# Editing a minibinder against ribonuclease P protein

The target is the ribonuclease P protein component from Bacillales.

Target sequence: MKRTYRLRNRRDFASVFKYGKSTANRYFVLYVLNKREEGSVRIGISVSKKVAKRAVDRNRVKRLVKEVVRQWIGQLPDGVDLIIIARKAAVGLNYRQTEQQLVHVFKKARLDVRDSDAPKR

Starting binder: MSEEEIEYLIELFEEMVQAMAEMLLEAGPGPGPGPGPPSPEEVAYIYRFAQRPAMEHALEEIKEELEQ

A model of the two together, with the target as the first chain:
Amino acid sequence: MKRTYRLRNRRDFASVFKYGKSTANRYFVLYVLNKREEGSVRIGISVSKKVAKRAVDRNRVKRLVKEVVRQWIGQLPDGVDLIIIARKAAVGLNYRQTEQQLVHVFKKARLDVRDSDAPKR
Amino acid sequence: MSEEEIEYLIELFEEMVQAMAEMLLEAGPGPGPGPGPPSPEEVAYIYRFAQRPAMEHALEEIKEELEQ
Repeated sequence: MKRTYRLRNRRDFASVFKYGKSTANRYFVLYVLNKREEGSVRIGISVSKKVAKRAVDRNRVKRLVKEVVRQWIGQLPDGVDLIIIARKAAVGLNYRQTEQQLVHVFKKARLDVRDSDAPKR
Repeated sequence: MSEEEIEYLIELFEEMVQAMAEMLLEAGPGPGPGPGPPSPEEVAYIYRFAQRPAMEHALEEIKEELEQ
């Protein structure tokens, strides 16, 4: 994921949690803040120690999520801040399963994305 | 709510609180810890804004199990 799409500062994270709309499935929680402003989409990803105690497990989940989101990021609307939180059930998913569950939670949040058919680069 | 449902809600709530707290700490400069722990106001946000998703999602999963 390109660093220009990364949500980074504490104030922005807090704003998404405070003012964003939450959606979830069994595997992921998604906060969406539509700022209705100029600017590219920005995304934060969290895989906490509560969800997976070993860093290798947390890093794998985070890597899979980043890879899936990288395929769609150009399809997401401008001026939106997103936070993706992995739940315990997401530990152990493979790439295809991670993609399917992210597509599901994004559609539930009304952020339609294409799964396997996203533009390849 | 049953005791099992309450336990699930608490677990989800704790997962959300931990995730939010870790993100706020990670937001500091560079990959290390940020400018310090969340302020008391930020802690209040974490608690307040973790509760709603925890409830909604626990209720959805409980309903899904009961549709048998």

All structures and binding effects described here are computed predictions, not laboratory measurements.

## Variant 1

Q: What do Glu15Asp, Glu42Arg and Phe49His do to the starting binder?

A: The variant is expected to be a weaker binder and cannot be placed reliably. Glu42 originally pairs with target Arg10, so arginine may bring repulsion. The other edits may loosen packing against target Lys50, Val51, Phe17 and Lys18. The start remains the running best.

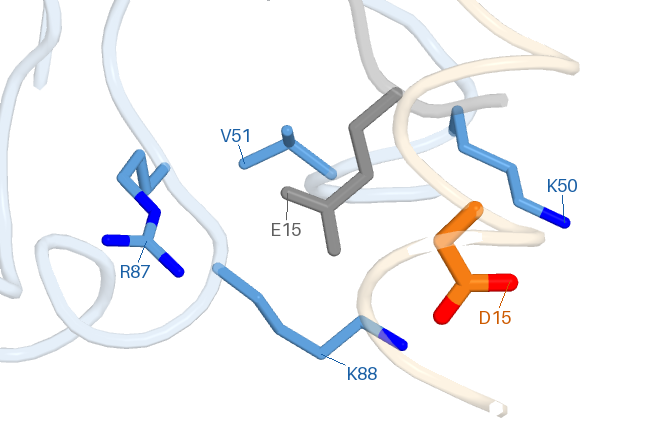
Glu15Asp overlaid on the earlier pose, with the old side chain gray, the new orange, and target Lys50, Val51, Arg87 and Lys88 blue. Here and below, any dashes link polar atoms that lie close in one sampled model; a bond that most other predictions lack is treated as absent in the text.

## Variant 2

Q: How do Met20Ala, Gly28Leu and Pro53Arg fare?

A: This variant is expected to be a far stronger binder and becomes the running best. Ala20 keeps contact with target Phe17 but leaves Tyr31. Leu28 reaches target Arg10, and Arg53 lies against target Phe17 and Lys18. Added packing and removal of a helix-straining proline may outweigh contacts lost elsewhere, though no edit is isolated.

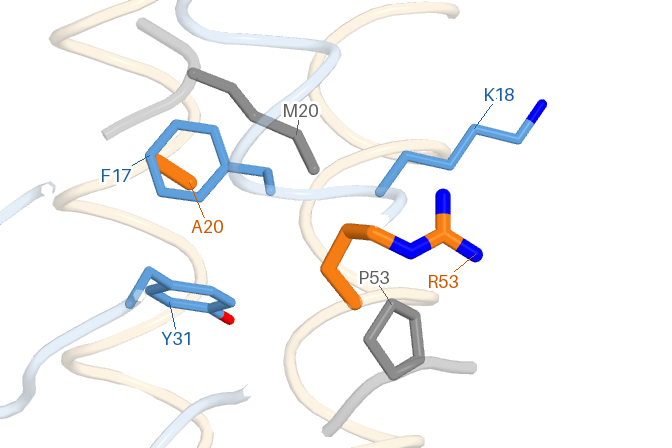
Pro53Arg and Met20Ala in the new pose, beside target Phe17, Lys18 and Tyr31.

## Variant 3

Q: What follows from adding Leu12Lys, Leu24Met and Pro29Phe?

A: A much weaker binder is expected, with no dependable pose. Lysine may disrupt Leu12's packing against target Ala24 and Arg87, while flexible methionine may fit target Phe13, Ala14 and Phe17 less well than leucine.

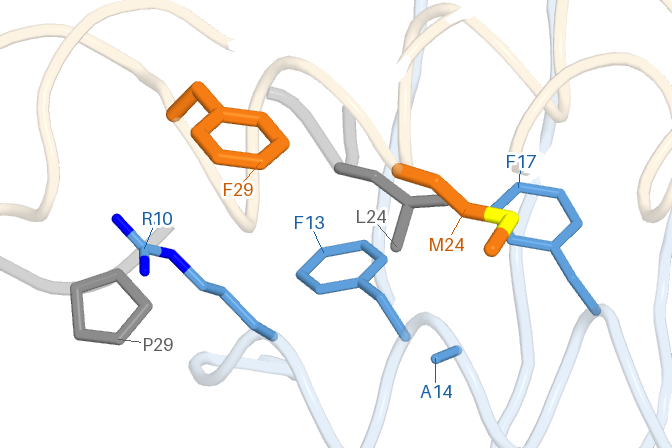
Leu24Met and Pro29Phe with target Arg10, Phe13, Ala14 and Phe17.

## Variant 4

Q: What about Leu12Ile, Glu15Tyr and Ala27Asn?

A: The result is expected to be a far weaker binder, and its placement is uncertain. Possible causes include losing Glu15's salt bridge to target Arg87, reshaping position 12, and bringing a polar amide near target Phe13.

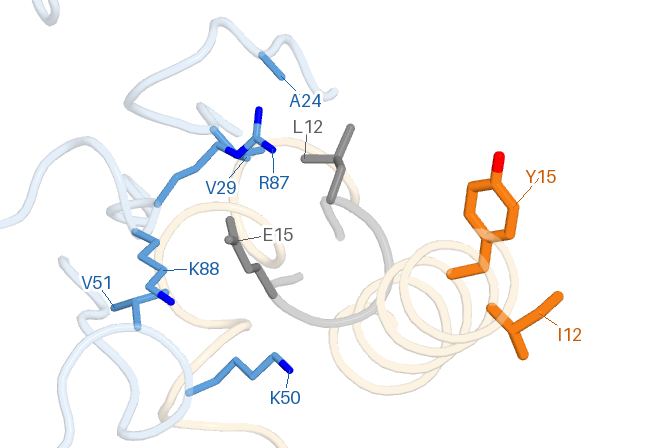
Glu15Tyr and Leu12Ile overlaid on the earlier pose, near target Ala24, Val51 and Arg87.

## Variant 5

Q: How does the binder respond to Ser39Thr and Arg53Asp?

A: It is expected to be much weaker. Asp53 forms hydrogen bonds to target Ser22 and Tyr31 but gives up Phe17 and Lys18, while Thr39 only grazes target Arg10. Leu24 also leaves target Phe17, suggesting that new polar contacts cannot replace the lost packing.

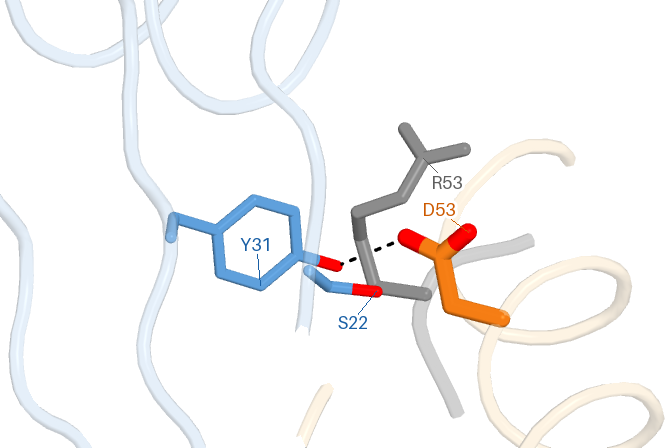
Arg53Asp in the new pose, beside target Ser22 and Tyr31.

## Variant 6

Q: What happens with Glu14Tyr and Met23Glu?

A: Expect a weaker binder. Tyr14 still touches target Lys50 but cannot form the salt bridge. Glu23 hydrogen-bonds to target Ser46 but loses methionine's contacts with target Gly44, Ile45 and Ile83. Burying a charge in this largely hydrophobic site is probably costly.

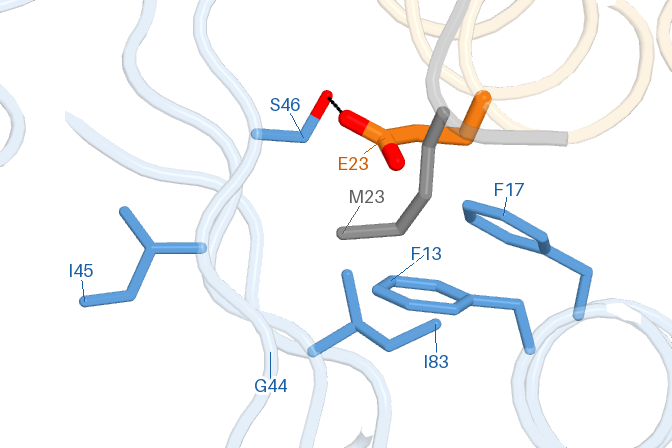
Met23Glu among target Phe13, Phe17, Ser46 and Ile83.

## Variant 7

Q: Where do Ala19Gly and Glu60Arg lead?

A: The variant is expected to be a stronger binder, and both edits join the running best. Gly19 loses contact with target Ile85 but keeps its backbone hydrogen bond to Ser46. Position 60, previously unengaged, now hydrogen-bonds to target Ser22. Arginine's reach or a closer fit around glycine could explain the gain.

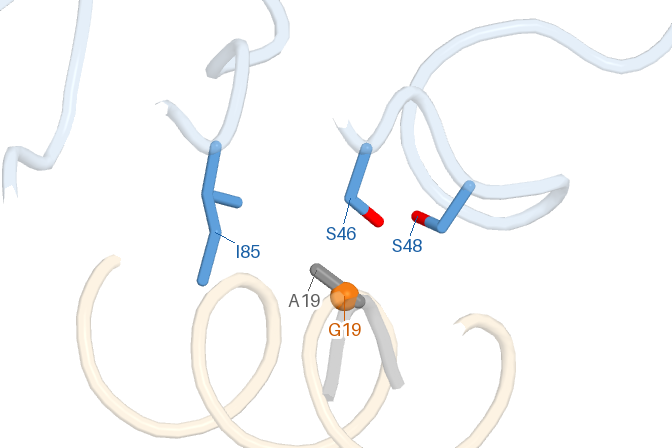
Ala19Gly beside target Ser46, Ser48 and Ile85.

## Variant 8

Q: What is the effect of Leu24Ala and Tyr45Val?

A: A far weaker binder is expected. Ala24 gains a backbone hydrogen bond to target Arg10 but no longer covers Phe13, Ala14 and Phe17. Position 45 has no lasting target contact either way, so losing leucine is the likelier cause.

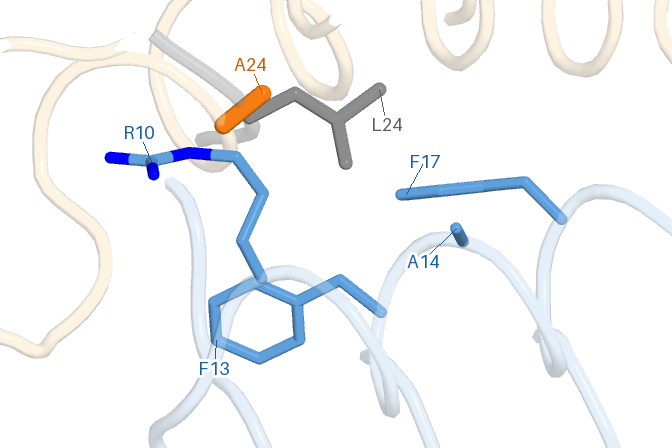
Leu24Ala with target Arg10, Phe13, Ala14 and Phe17.

## Variant 9

Q: How do Tyr8Asp, Pro35Ser and Glu67Ala compare with the running best?

A: The expected binding strength is about the same. Asp8 trades tyrosine's packing against target Arg87 for a salt bridge, plausibly an even exchange. Positions 35 and 67 stay out of the interface.

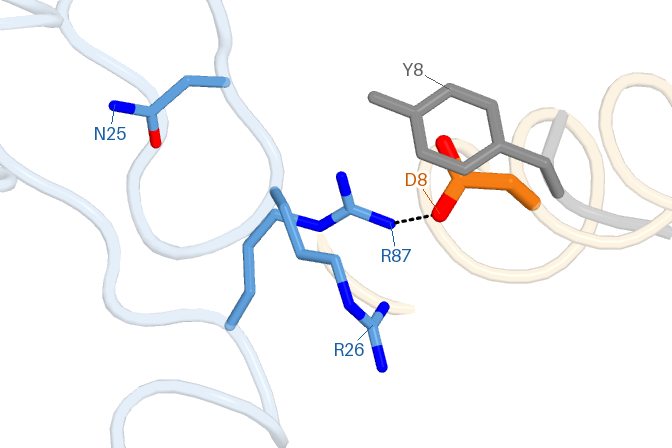
Tyr8Asp near target Asn25, Arg26 and Arg87.

## Variant 10

Q: What comes of Ala20Met, Leu24Asp and Arg53Gln?

A: This is expected to be a much weaker binder, without a reliable bound arrangement. Each replaced residue touches target Phe17 in the running best. Added bulk and a charged aspartate may spoil the fit around that ring.

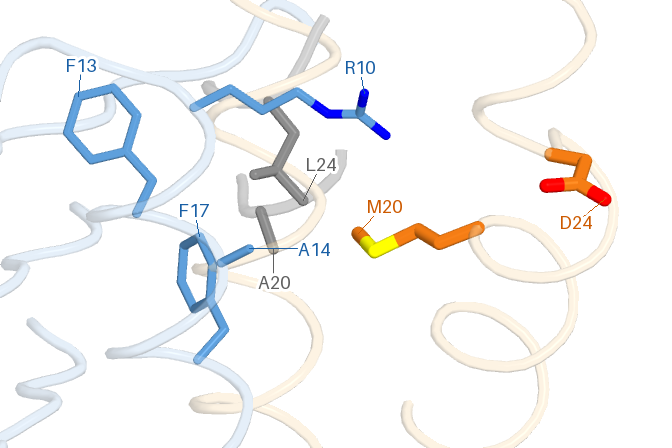
Leu24Asp and Ala20Met overlaid on the earlier pose, near target Phe13, Ala14 and Phe17.

## Variant 11

Q: What if Tyr8Asp comes with Val17Thr?

A: A similarly strong binder is expected. Asp8 again pairs with target Arg87, apparently compensating for the lost ring, and binder position 17 engages the target neither before nor after.

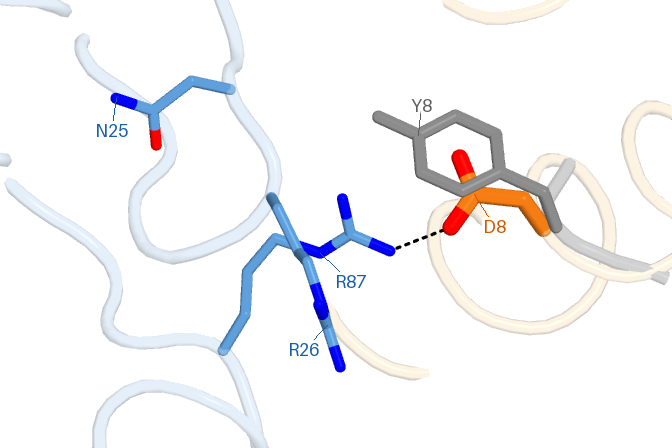
Tyr8Asp beside target Asn25, Arg26 and Arg87.

## Variant 12

Q: How do Tyr8Phe, Glu11Tyr and Leu28Phe fare?

A: Together they are expected to make a far weaker binder. Phe8 lacks tyrosine's hydroxyl and loses its hold on target Arg87, merely brushing Arg26. Tyr11 drops marginal contacts with target Arg87 and Lys88, while Phe28 still meets target Arg10. Releasing Arg87 may contribute.

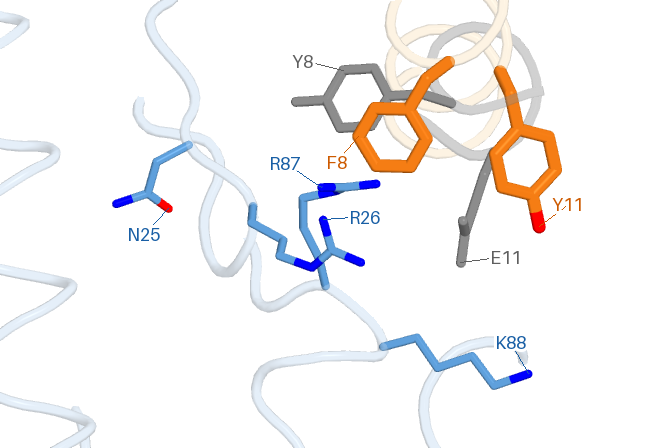
Tyr8Phe and Glu11Tyr near target Arg26, Arg87 and Lys88.

## Variant 13

Q: What do Gly36Ile and Glu56Arg bring?

A: The binder is expected to be about as strong as the running best. Neither position holds a target contact. Arg53 gains a hydrogen bond to the backbone of target Lys18, with no evident benefit.

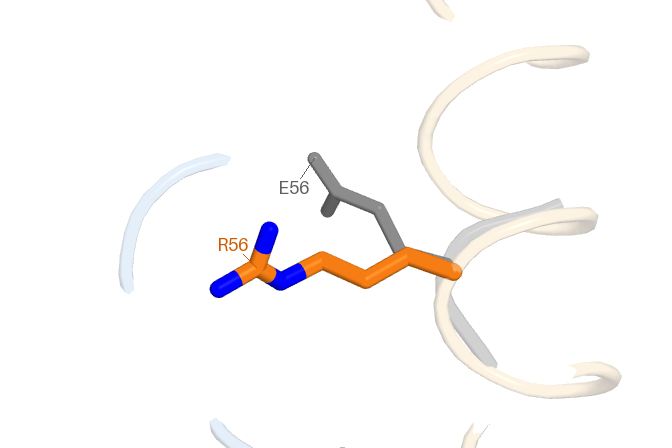
Glu56Arg, with no target residue close enough to draw.

## Variant 14

Q: What happens with Leu12Asn, Ala20Ser and Phe49Val?

A: Expect a much weaker binder. Asn12 keeps target Arg87 but loses Ala24, and Ser20 still touches target Phe17. Val49 gives up the ring's contacts with target Ala14, Phe17 and Lys18. Reduced hydrophobic coverage is a likely explanation.

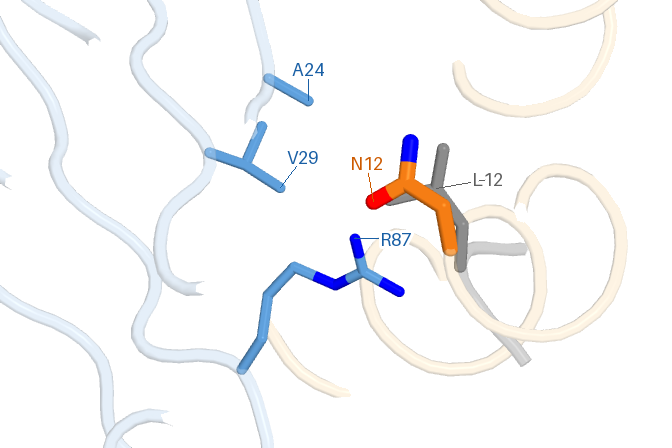
Leu12Asn beside target Ala24, Val29 and Arg87.

## Variant 15

Q: What about Leu12Ala, Arg53Thr and Glu61Phe?

A: The variant is expected to be a weaker binder. Ala12 loses target Ala24 and scarcely reaches Arg87, while Met16 leaves target Tyr31. Thr53 touches target Phe17 and Lys18, and Phe61 covers target Ser22 through Ala24, but these contacts apparently fail to compensate.

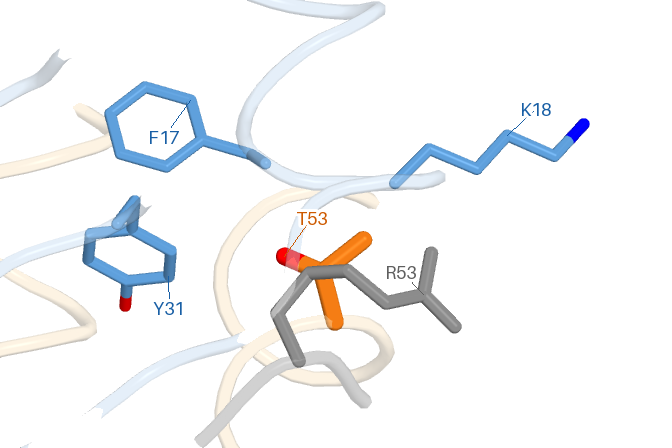
Arg53Thr with target Phe17, Lys18 and Tyr31.

## Variant 16

Q: What if Glu56Arg is paired with Phe13His?

A: No real change in binding is expected. Arg56 hydrogen-bonds to the target backbone at Phe17, Lys18 and Gly20, while Arg60 loses a hydrogen bond to target Ser22, perhaps offsetting the gain. His13 stays outside the interface.

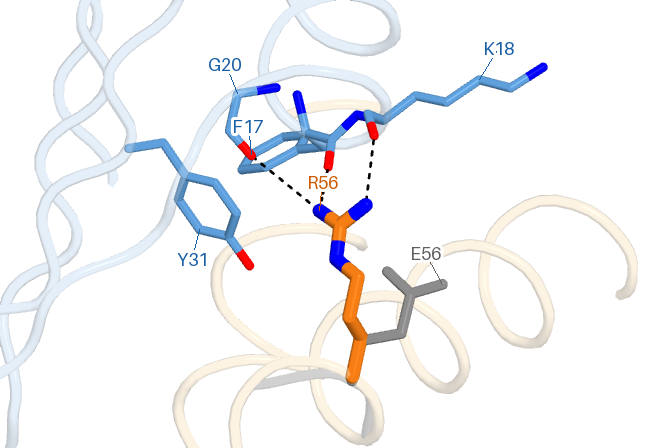
Glu56Arg near target Phe17, Lys18, Gly20 and Tyr31.

## Variant 17

Q: Where do Glu22Asp, Ala27Met and Tyr45Phe lead?

A: A weaker binder is expected. The shorter Asp22 retains target Ser48 but loses both packing and hydrogen bonding with Lys49. That loss may outweigh Met27's added contact with target Asn9. Phe45 remains unengaged.

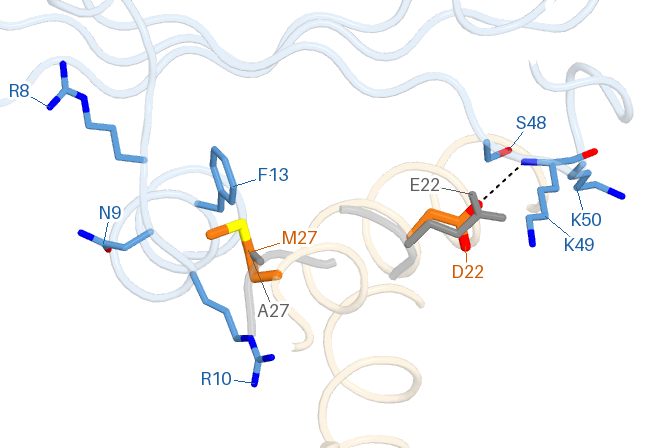
Ala27Met and Glu22Asp with target Asn9, Arg10, Phe13, Ser48 and Lys49.

## Variant 18

Q: What is the effect of Pro31Glu and Glu65Ile?

A: The variant is expected to be a comparable binder, and the running best stands. Neither position contacts the target consistently, which probably explains the tolerance.

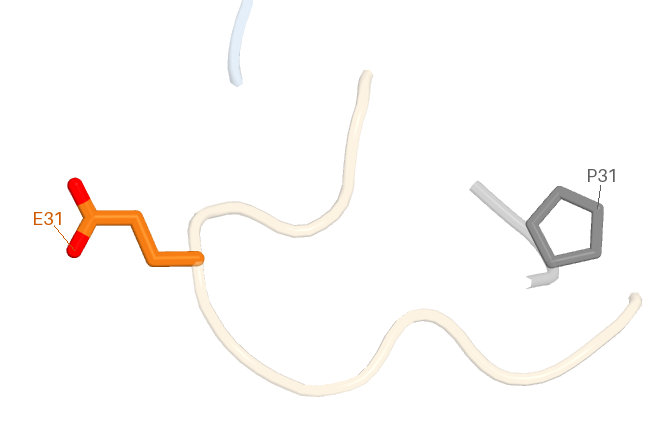
Pro31Glu in the new pose, with no target residue near enough to draw.

## What this target wants from a binder

The overall best is variant 7, carrying Ala19Gly, Met20Ala, Gly28Leu, Pro53Arg and Glu60Arg. It is expected to be a far stronger binder than the start, and its interface is confidently modelled.

Final binder: MSEEEIEYLIELFEEMVQGAAEMLLEALPGPGPGPGPPSPEEVAYIYRFAQRRAMEHALREIKEELEQ

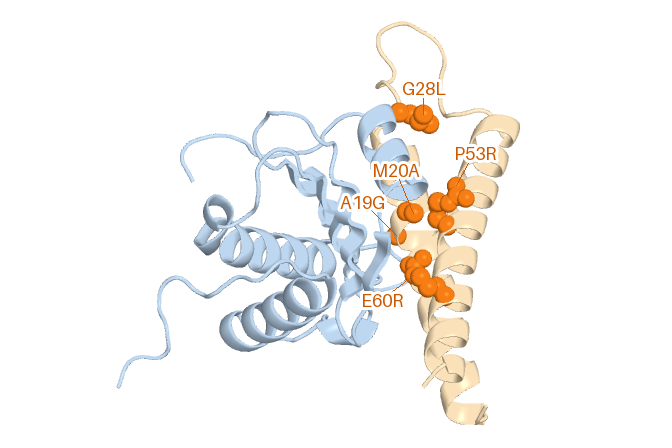
The final complex, with the target pale blue, the binder pale orange and side chains that differ from the start as orange spheres.

The predictions favor hydrophobic coverage of the target's Phe13 and Phe17 patch by binder Met23, Leu24 and Phe49, supported by Arg53, with Leu28 against target Arg10. Small residues suit binder positions 19 and 20.

Around this core, they favor tyrosine or aspartate at binder position 8, Leu12 and Glu15, all facing target Arg87. Binder Glu14 and Glu22 reach target Lys50 and Lys49 respectively, while binder His57 and Arg60 hydrogen-bond to target Ser22.

They disfavor acidic residues at binder positions 23, 24 and 53, smaller side chains at 12, 22, 24 and 49, and phenylalanine at 8. Because the edits come in groups, each of these preferences remains an inference.